Q: The target is a diphosphoinositol-polyphosphate diphosphatase from flowering plants: MGLIVEVENGEDNDAVLVPPPNFAMVEDCIFRSSFPTSSNFPFLQTLNLRSIIYLCPEPYPEENLEFLRSQNIRLFQFAIEGKTDISTPILKDSVMDALKVLIDVRNHPVLIHCKRGKHRTGCLVGCLRKLQNWCLSSVFEEYQRFAGAKSRTMDLTFIEMFDILSLSQCLYSIIYQYHGYGSKKRRLLYKEENLQKPRLTSF

The starting design is a 79-residue minibinder: GPLTPDEQEAALHAFADAMFEGAFKAHREAKAANPGITLAELKEVLVRAFRRIYKEHNFTFTPEDEGIADIFVLLFRYQ

Backbone model:
Amino acid sequence: MGLIVEVENGEDNDAVLVPPPNFAMVEDCIFRSSFPTSSNFPFLQTLNLRSIIYLCPEPYPEENLEFLRSQNIRLFQFAIEGKTDISTPILKDSVMDALKVLIDVRNHPVLIHCKRGKHRTGCLVGCLRKLQNWCLSSVFEEYQRFAGAKSRTMDLTFIEMFDILSLSQCLYSIIYQYHGYGSKKRRLLYKEENLQKPRLTSF
Amino acid sequence: GPLTPDEQEAALHAFADAMFEGAFKAHREAKAANPGITLAELKEVLVRAFRRIYKEHNFTFTPEDEGIADIFVLLFRYQ
């Protein structure tokens, strides 16, 4: 009787997954990177992303859009030019709007990216850290870790000038969105059943 | 009669103010009472505070609204 030898391939077939350049976990359920290409898509699937925050003005490539559709990933695009003057109201408003998406946990897990994952991504993450009450030196150290030799004083200044009024505006905006002013799903501010029914006003 | 658009906006702003102030107050008090408070315990504190604020402002608190507590847990994680 012959011995049947079953050759088992001892590797679990965990193919080497390729993250986008400059990839990191910002914290639980928040990731950052450079621009993903198709070679990165198997890696991105492992993150179970609900959304991507894309910080560039260029249209998202069709191949990337097909991937997002296949994975049911929402794309939030904020058209921030790479040469945008940090003093312009447009840059502050774009970062504010991106930050509102970022802190809304319904969008997590979330990937933040721009072209190289350095400047625009670094500004948004830096503003998140300020919301989280990090000291400025720690915020700058994180920015510089990812930007490296490409660190820009204008980005550091933008992060430093981002103030607490901006924080409260983000939080108010999120609270309003949960209550949906102007939405067909708008919840009533008053419980009409618990108030004596609203009186019809003469028109 | 029904609130005007201006009255609705003022009421929403007052509610948002109460939520903002209430979250920071609840966090400060919880941290003071329990410096080792876990994030799960902090979320419970925030949800309890938000249920009260919702009631005071005539909103119904739903499971969906617990997401607001998660936003503040994100903001308070390192404090």

Where do they meet?

A: Binder helices 1 and 3 lie against a largely hydrophobic target helix running from Leu167 to His179. Helix 3 and the tail also reach the target's Ile103 to Val105, Leu131 to Trp134, and Glu27. Any residue numbered above 79 is the target's. All structures and outcomes here are computed predictions, not lab measurements.

Q: Binder Leu3 has no steady contact, while Phe20 rests on Ser168, Leu171 and Tyr172. What's the verdict on L3R+F20I?

A: Favourable: predicted binding improves, and both substitutions carry forward. The pose shifts, and Ile20 trades Ser168 for Ile175. A compact, branched side chain probably fits this hydrophobic patch better, though it isn't tested alone.

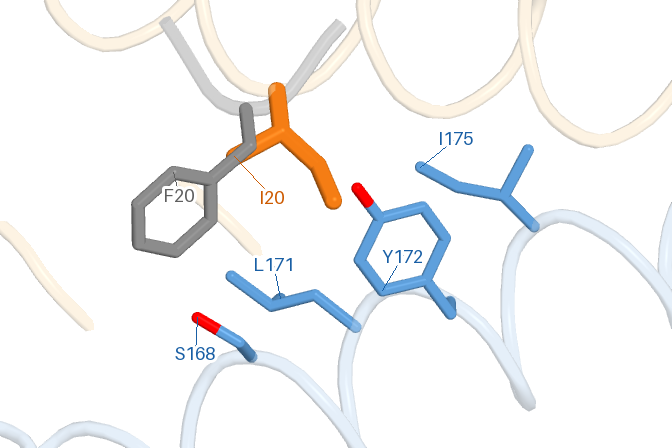
F20I beside target Ser168, Leu171, Tyr172 and Ile175, with the old side chain gray, the new one orange and target residues blue. Only one of the repeated predictions is pictured each time, with dashes for its possible hydrogen bonds; the discussion ignores those that don't recur across predictions.

Q: Binder Phe72 leans on Leu171. Would swapping in F72D be an upgrade?

A: No, a large predicted downgrade, with no reliable pose. Putting a charge against leucine likely costs both packing and hydration.

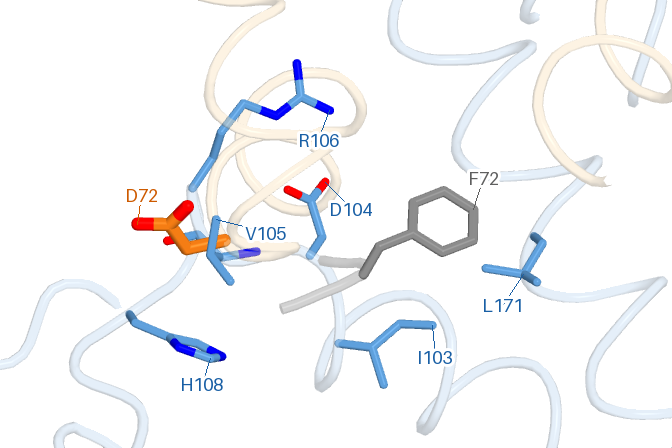
F72D laid onto the earlier pose, with target Ile103, Asp104 and Leu171.

Q: Binder Leu12 touches Tyr176. Is the L12K variant going to bind worse?

A: No, about equally in the prediction, so Leu12 stays. Lys12 meets Tyr176 and Tyr181, its long hydrocarbon stem perhaps standing in for leucine.

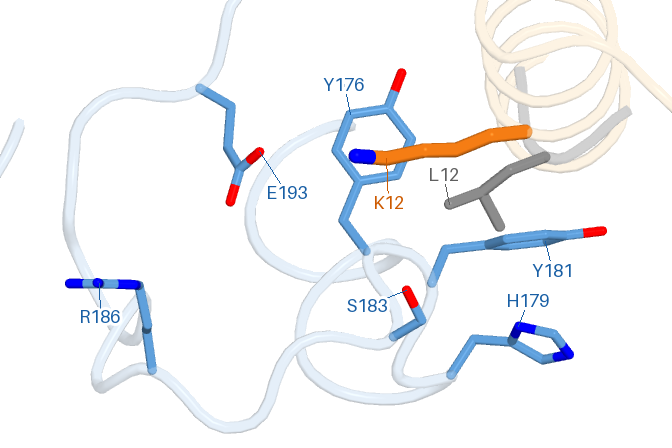
L12K with target Tyr176, His179 and Tyr181.

Q: Binder Pro5 and Gln8 have no steady partners. Should I expect P5Y+Q8R to boost binding?

A: No, expect no real change. Neither new residue engages the target, and neither is kept.

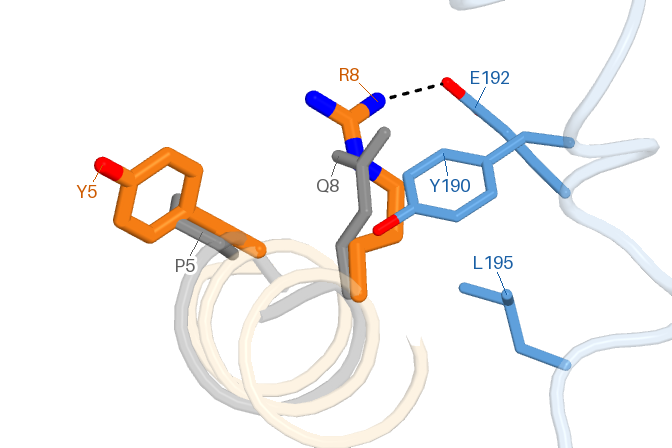
P5Y+Q8R, with the old binder laid onto the new pose, and target Tyr190, Glu192 and Leu195.

Q: Q8D+I20F alters that same free glutamine and the isoleucine on Leu171, Tyr172 and Ile175. Before I order it, does it hurt binding?

A: Yes, predicted binding suffers. Binder Asp8 only grazes Arg186, while Phe20 and Ala16 both lack contact with Ile175. That again suggests isoleucine suits position 20, although Asp8 may contribute.

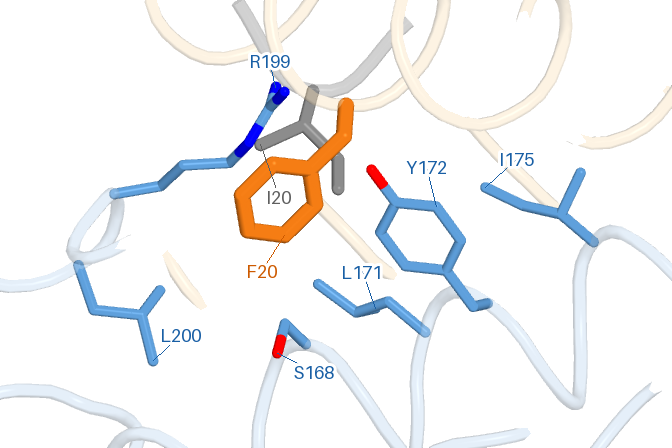
I20F with target Ser168, Leu171, Tyr172 and Ile175.

Q: Binder Ile20 stays on that patch, then. Tyr78 hydrogen-bonds to target Glu27 and lies against Gln132 and Trp134. What's the verdict on I20E+Y78S?

A: Unfavourable, with far weaker predicted binding. Binder Glu20 hydrogen-bonds to Ser168 but leaves Tyr172 and Ile175; Ser78 has only a hydrogen bond to Trp134. The new bonds probably can't repay the lost packing, and either substitution could be responsible.

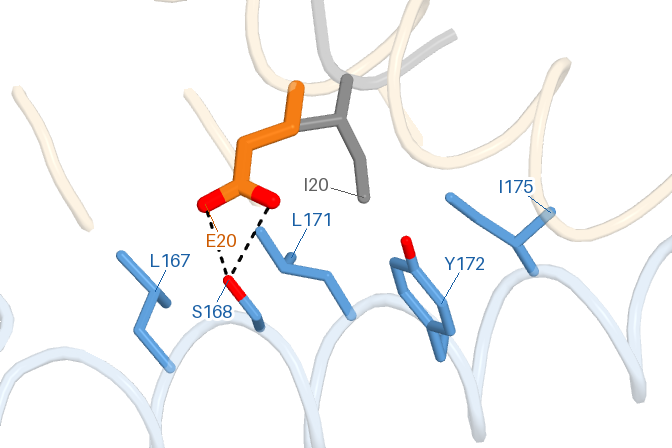
I20E with target Ser168, Leu171, Tyr172 and Ile175.

Q: Binder Asp70 touches Val105, Leu75 nestles among Leu131, Leu167 and Leu171, and Gln79 meets Asn133. Would D70A+L75Y+Q79E be an upgrade?

A: No, a steep downgrade is predicted. Ala70 keeps Val105, Tyr75 loses Leu171, and Glu79 hydrogen-bonds to Asn133. Tyrosine may be too bulky for the leucine cluster, but these modest changes don't explain so large a drop.

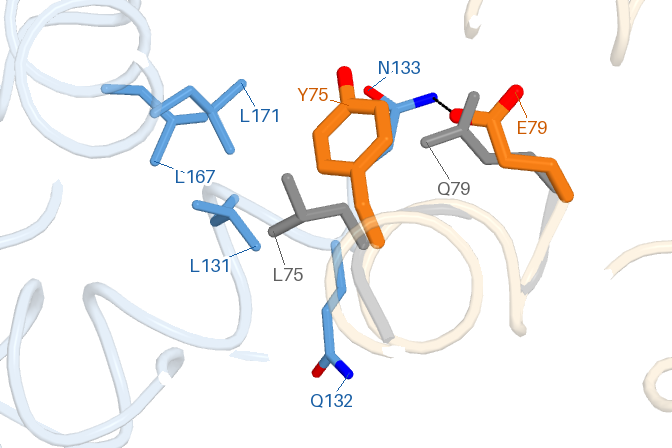
L75Y+Q79E with target Leu131, Asn133, Leu167 and Leu171.

Q: Binder His13 touches Tyr172 and hydrogen-bonds to Tyr176, while Gln8 is still free. Will Q8E+H13Q bind worse?

A: No, it's modelled as about equal, and isn't kept. Gln13 only brushes those tyrosines, and Glu8 brushes Tyr181, so the histidine's bond looks dispensable.

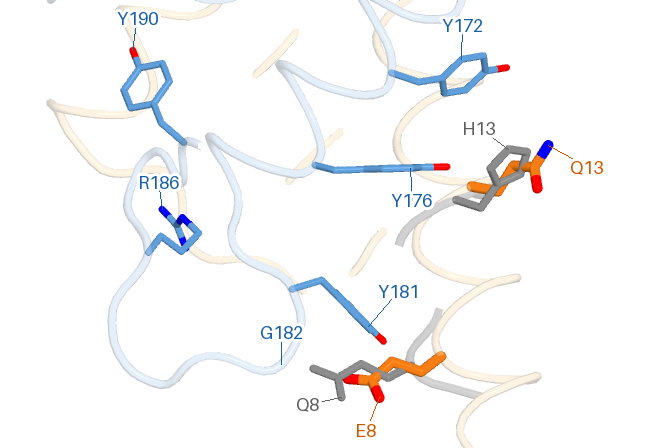
Q8E+H13Q with target Tyr172, Tyr176 and Tyr181.

Q: Binder Asp17 hydrogen-bonds to Tyr172, Phe72 touches Leu171, and Leu74 touches Ile103 while its backbone bonds to Gln132. Should I expect a boost from D17F+F72Y+L74R?

A: No, expect a decline. Arg74 keeps the backbone bond and forms salt bridges with target Glu27 and Asp28, but leaves Ile103. Phe17 moves to Gln196, Tyr72 has no steady partner, and binder Leu75 also loses Leu171. Uncovering Leu171 may outweigh the new charge pairs, though no substitution is isolated.

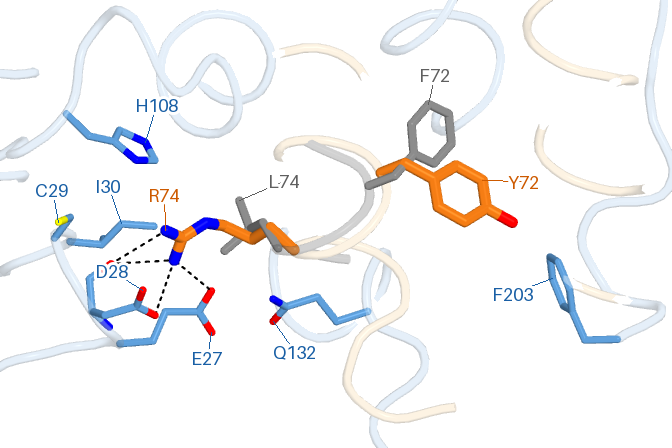
F72Y+L74R with target Glu27, Asp28, Ile30, His108 and Gln132.

Q: D17Y+F59T replaces that same Tyr172 partner and the binder phenylalanine resting on His179. Before it goes on the order sheet, does it hurt?

A: No, it's predicted to be essentially neutral, and is set aside. Tyr17 lies against Tyr172 without the hydrogen bond, and Thr59 hardly reaches His179. Neither original contact seems essential.

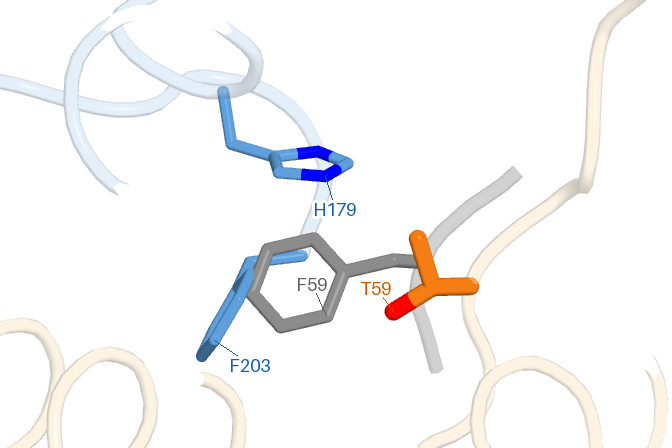
F59T with target His179 and Phe203.

Q: What's the verdict on Q8G+L75I, at the binder's free glutamine and its contact with Leu131, Leu167 and Leu171?

A: Neutral: predicted binding is about unchanged, so neither is kept. Ile75 retains only Leu131, but binder Leu12 gains His179 and Ile71 gains Tyr178, which may compensate.

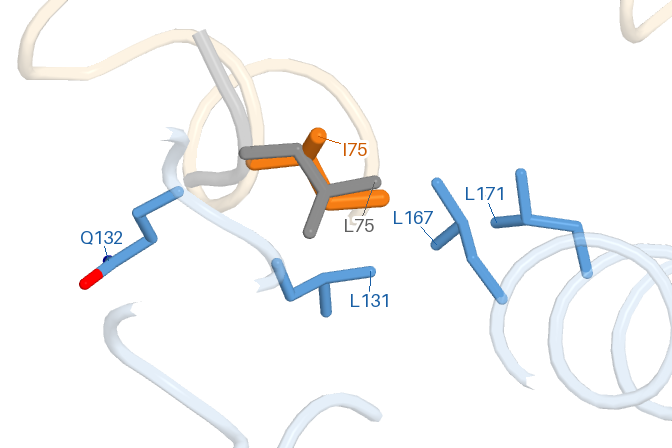
L75I with target Leu131, Leu167 and Leu171.

Q: Binder Ala16 sits against Tyr172, Ile175 and Tyr176, and Glu64 forms a salt bridge with Arg106. Suppose someone swaps in A16I+E64D. An upgrade?

A: No, more of a wash in the prediction, and it isn't adopted. Ile16 keeps the same partners, suggesting there is room for it. The shorter Asp64 loses the salt bridge and just skims Tyr178.

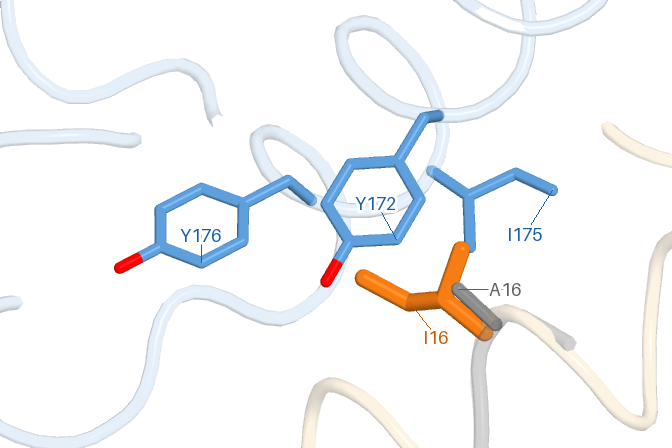
A16I with target Tyr172, Ile175 and Tyr176.

Q: Binder Tyr54 rests on His179, while Ile20 and Leu75 cover the patches around Leu171. Is I20V+Y54N+L75N going to bind worse?

A: Yes, far worse by prediction, with no dependable pose. Shrinking three packing residues and turning two into polar asparagine likely removes too much hydrophobic surface. Their effects can't be separated.

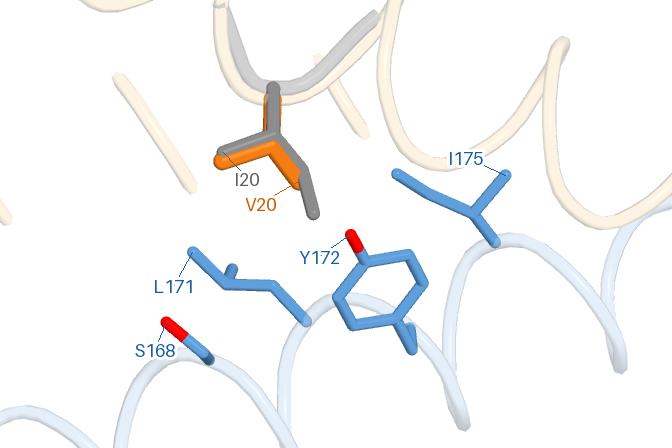
I20V laid onto the earlier pose, with target Leu171, Tyr172 and Ile175.

Q: Binder Phe59 touches His179, and Ile71 lies against Ile103, Asp104 and Ile174. Should I expect F59A+I71K to boost binding?

A: No, expect a sharp decline; the binder can't be placed with confidence. Since position 59 tolerates threonine, a lysine charge buried between target isoleucines is the likelier cause, though alanine may contribute.

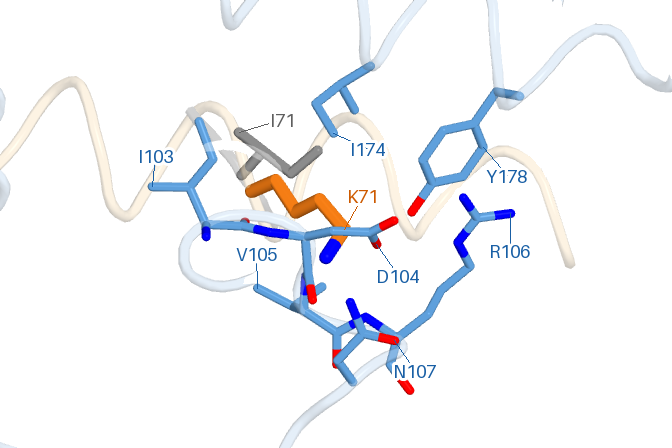
I71K laid onto the earlier pose, with target Ile103, Asp104 and Ile174.

Q: I71T alone changes that same contact with Ile103, Asp104 and Ile174. Before I order it, does it hurt?

A: No, it's actually predicted to help, and joins the best design so far. Binder Thr71 still touches both isoleucines and hydrogen-bonds to Ile103's backbone. Elsewhere, binder Met19 gains Ile175 and Phe24 gains Leu171, while Leu75 loses Leu167 and Leu171. Threonine probably fits because it stays branched and uncharged, and its hydroxyl finds a partner.

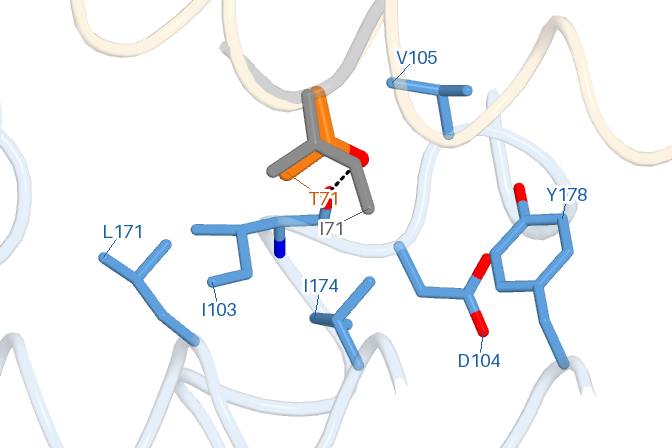
I71T with target Ile103, Asp104 and Ile174.

Q: Binder Arg77 forms a salt bridge with target Glu27. What's the verdict on R77K?

A: Neutral for predicted binding, so Arg77 stays. Lysine preserves the bridge, suggesting that either positive side chain serves.

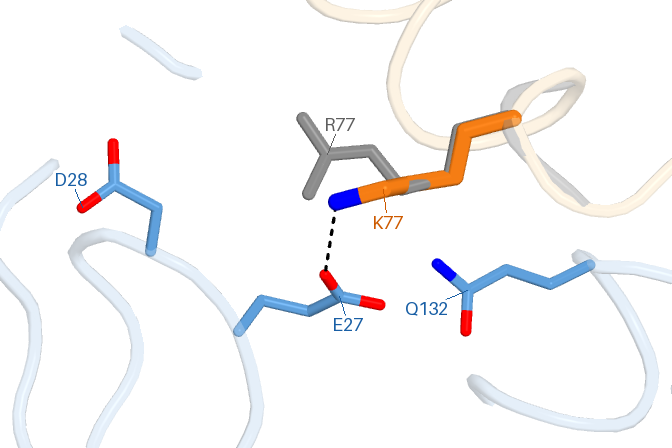
R77K with target Glu27, Asp28 and Gln132.

Q: Binder Arg3 has no steady contact, Phe15 covers Ile175 and His179, and Asp65 grazes Tyr178. Would R3L+F15L+D65H be an upgrade?

A: Yes, a predicted upgrade, and all three are kept. The pose shifts: Leu3 remains free, Leu15 retains His179, and His65 settles against Tyr178. Binder Leu75 regains Leu167 and Leu171, though Thr71 loses Ile174 and Phe24 loses Leu171. The new ring contact and a smaller residue at 15 may seat the helices better, but neither can take sole credit.

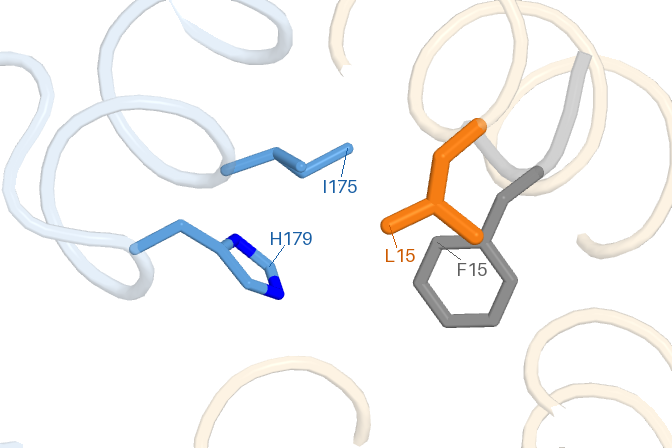
F15L with target Ile175 and His179.

Q: Which design ranks highest overall?

A: That variant, which differs from the start by F15L+F20I+D65H+I71T. It is predicted to bind far better than the start, with a confidently modelled interface.

Its sequence is: GPLTPDEQEAALHALADAMIEGAFKAHREAKAANPGITLAELKEVLVRAFRRIYKEHNFTFTPEHEGIADTFVLLFRYQ

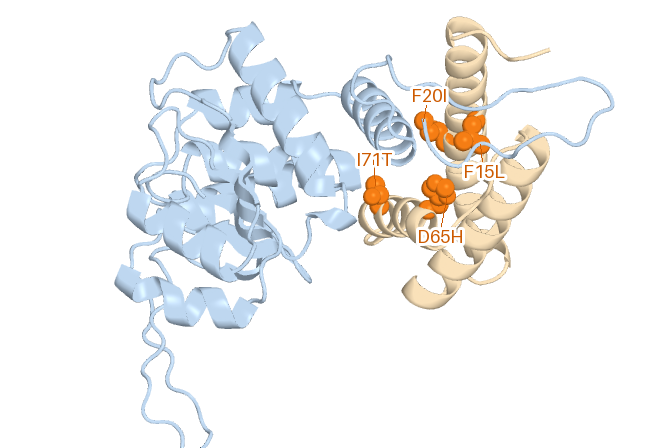
The whole final complex, with the target pale blue, the binder pale orange and side chains that differ from the start as orange spheres.

Q: So what does this target want from a binder?

A: The predictions favour hydrophobic cover for its helix around Leu171 and Ile175. On the binder, that means isoleucine over phenylalanine at 20, phenylalanine at 72, leucine or isoleucine at 75, and alanine or isoleucine at 16. At 71 they favour threonine, which both packs and hydrogen-bonds at target Ile103.

Around that core, binder Leu15, Tyr54 and Phe59 surround His179, His65 and Ile68 meet Tyr178, and Leu74 covers Ile103. Tyr78 and a positive residue at 77 engage target Glu27. Binder positions 5, 8, 12, 13 and 64 tolerate at least some change.

The clearest thing to avoid is aspartate at 72. Variants with several substitutions also argue, less directly, against charge at 20 or 71, tyrosine or asparagine at 75, shrinking Tyr78, and giving up hydrophobic contacts for extra salt bridges.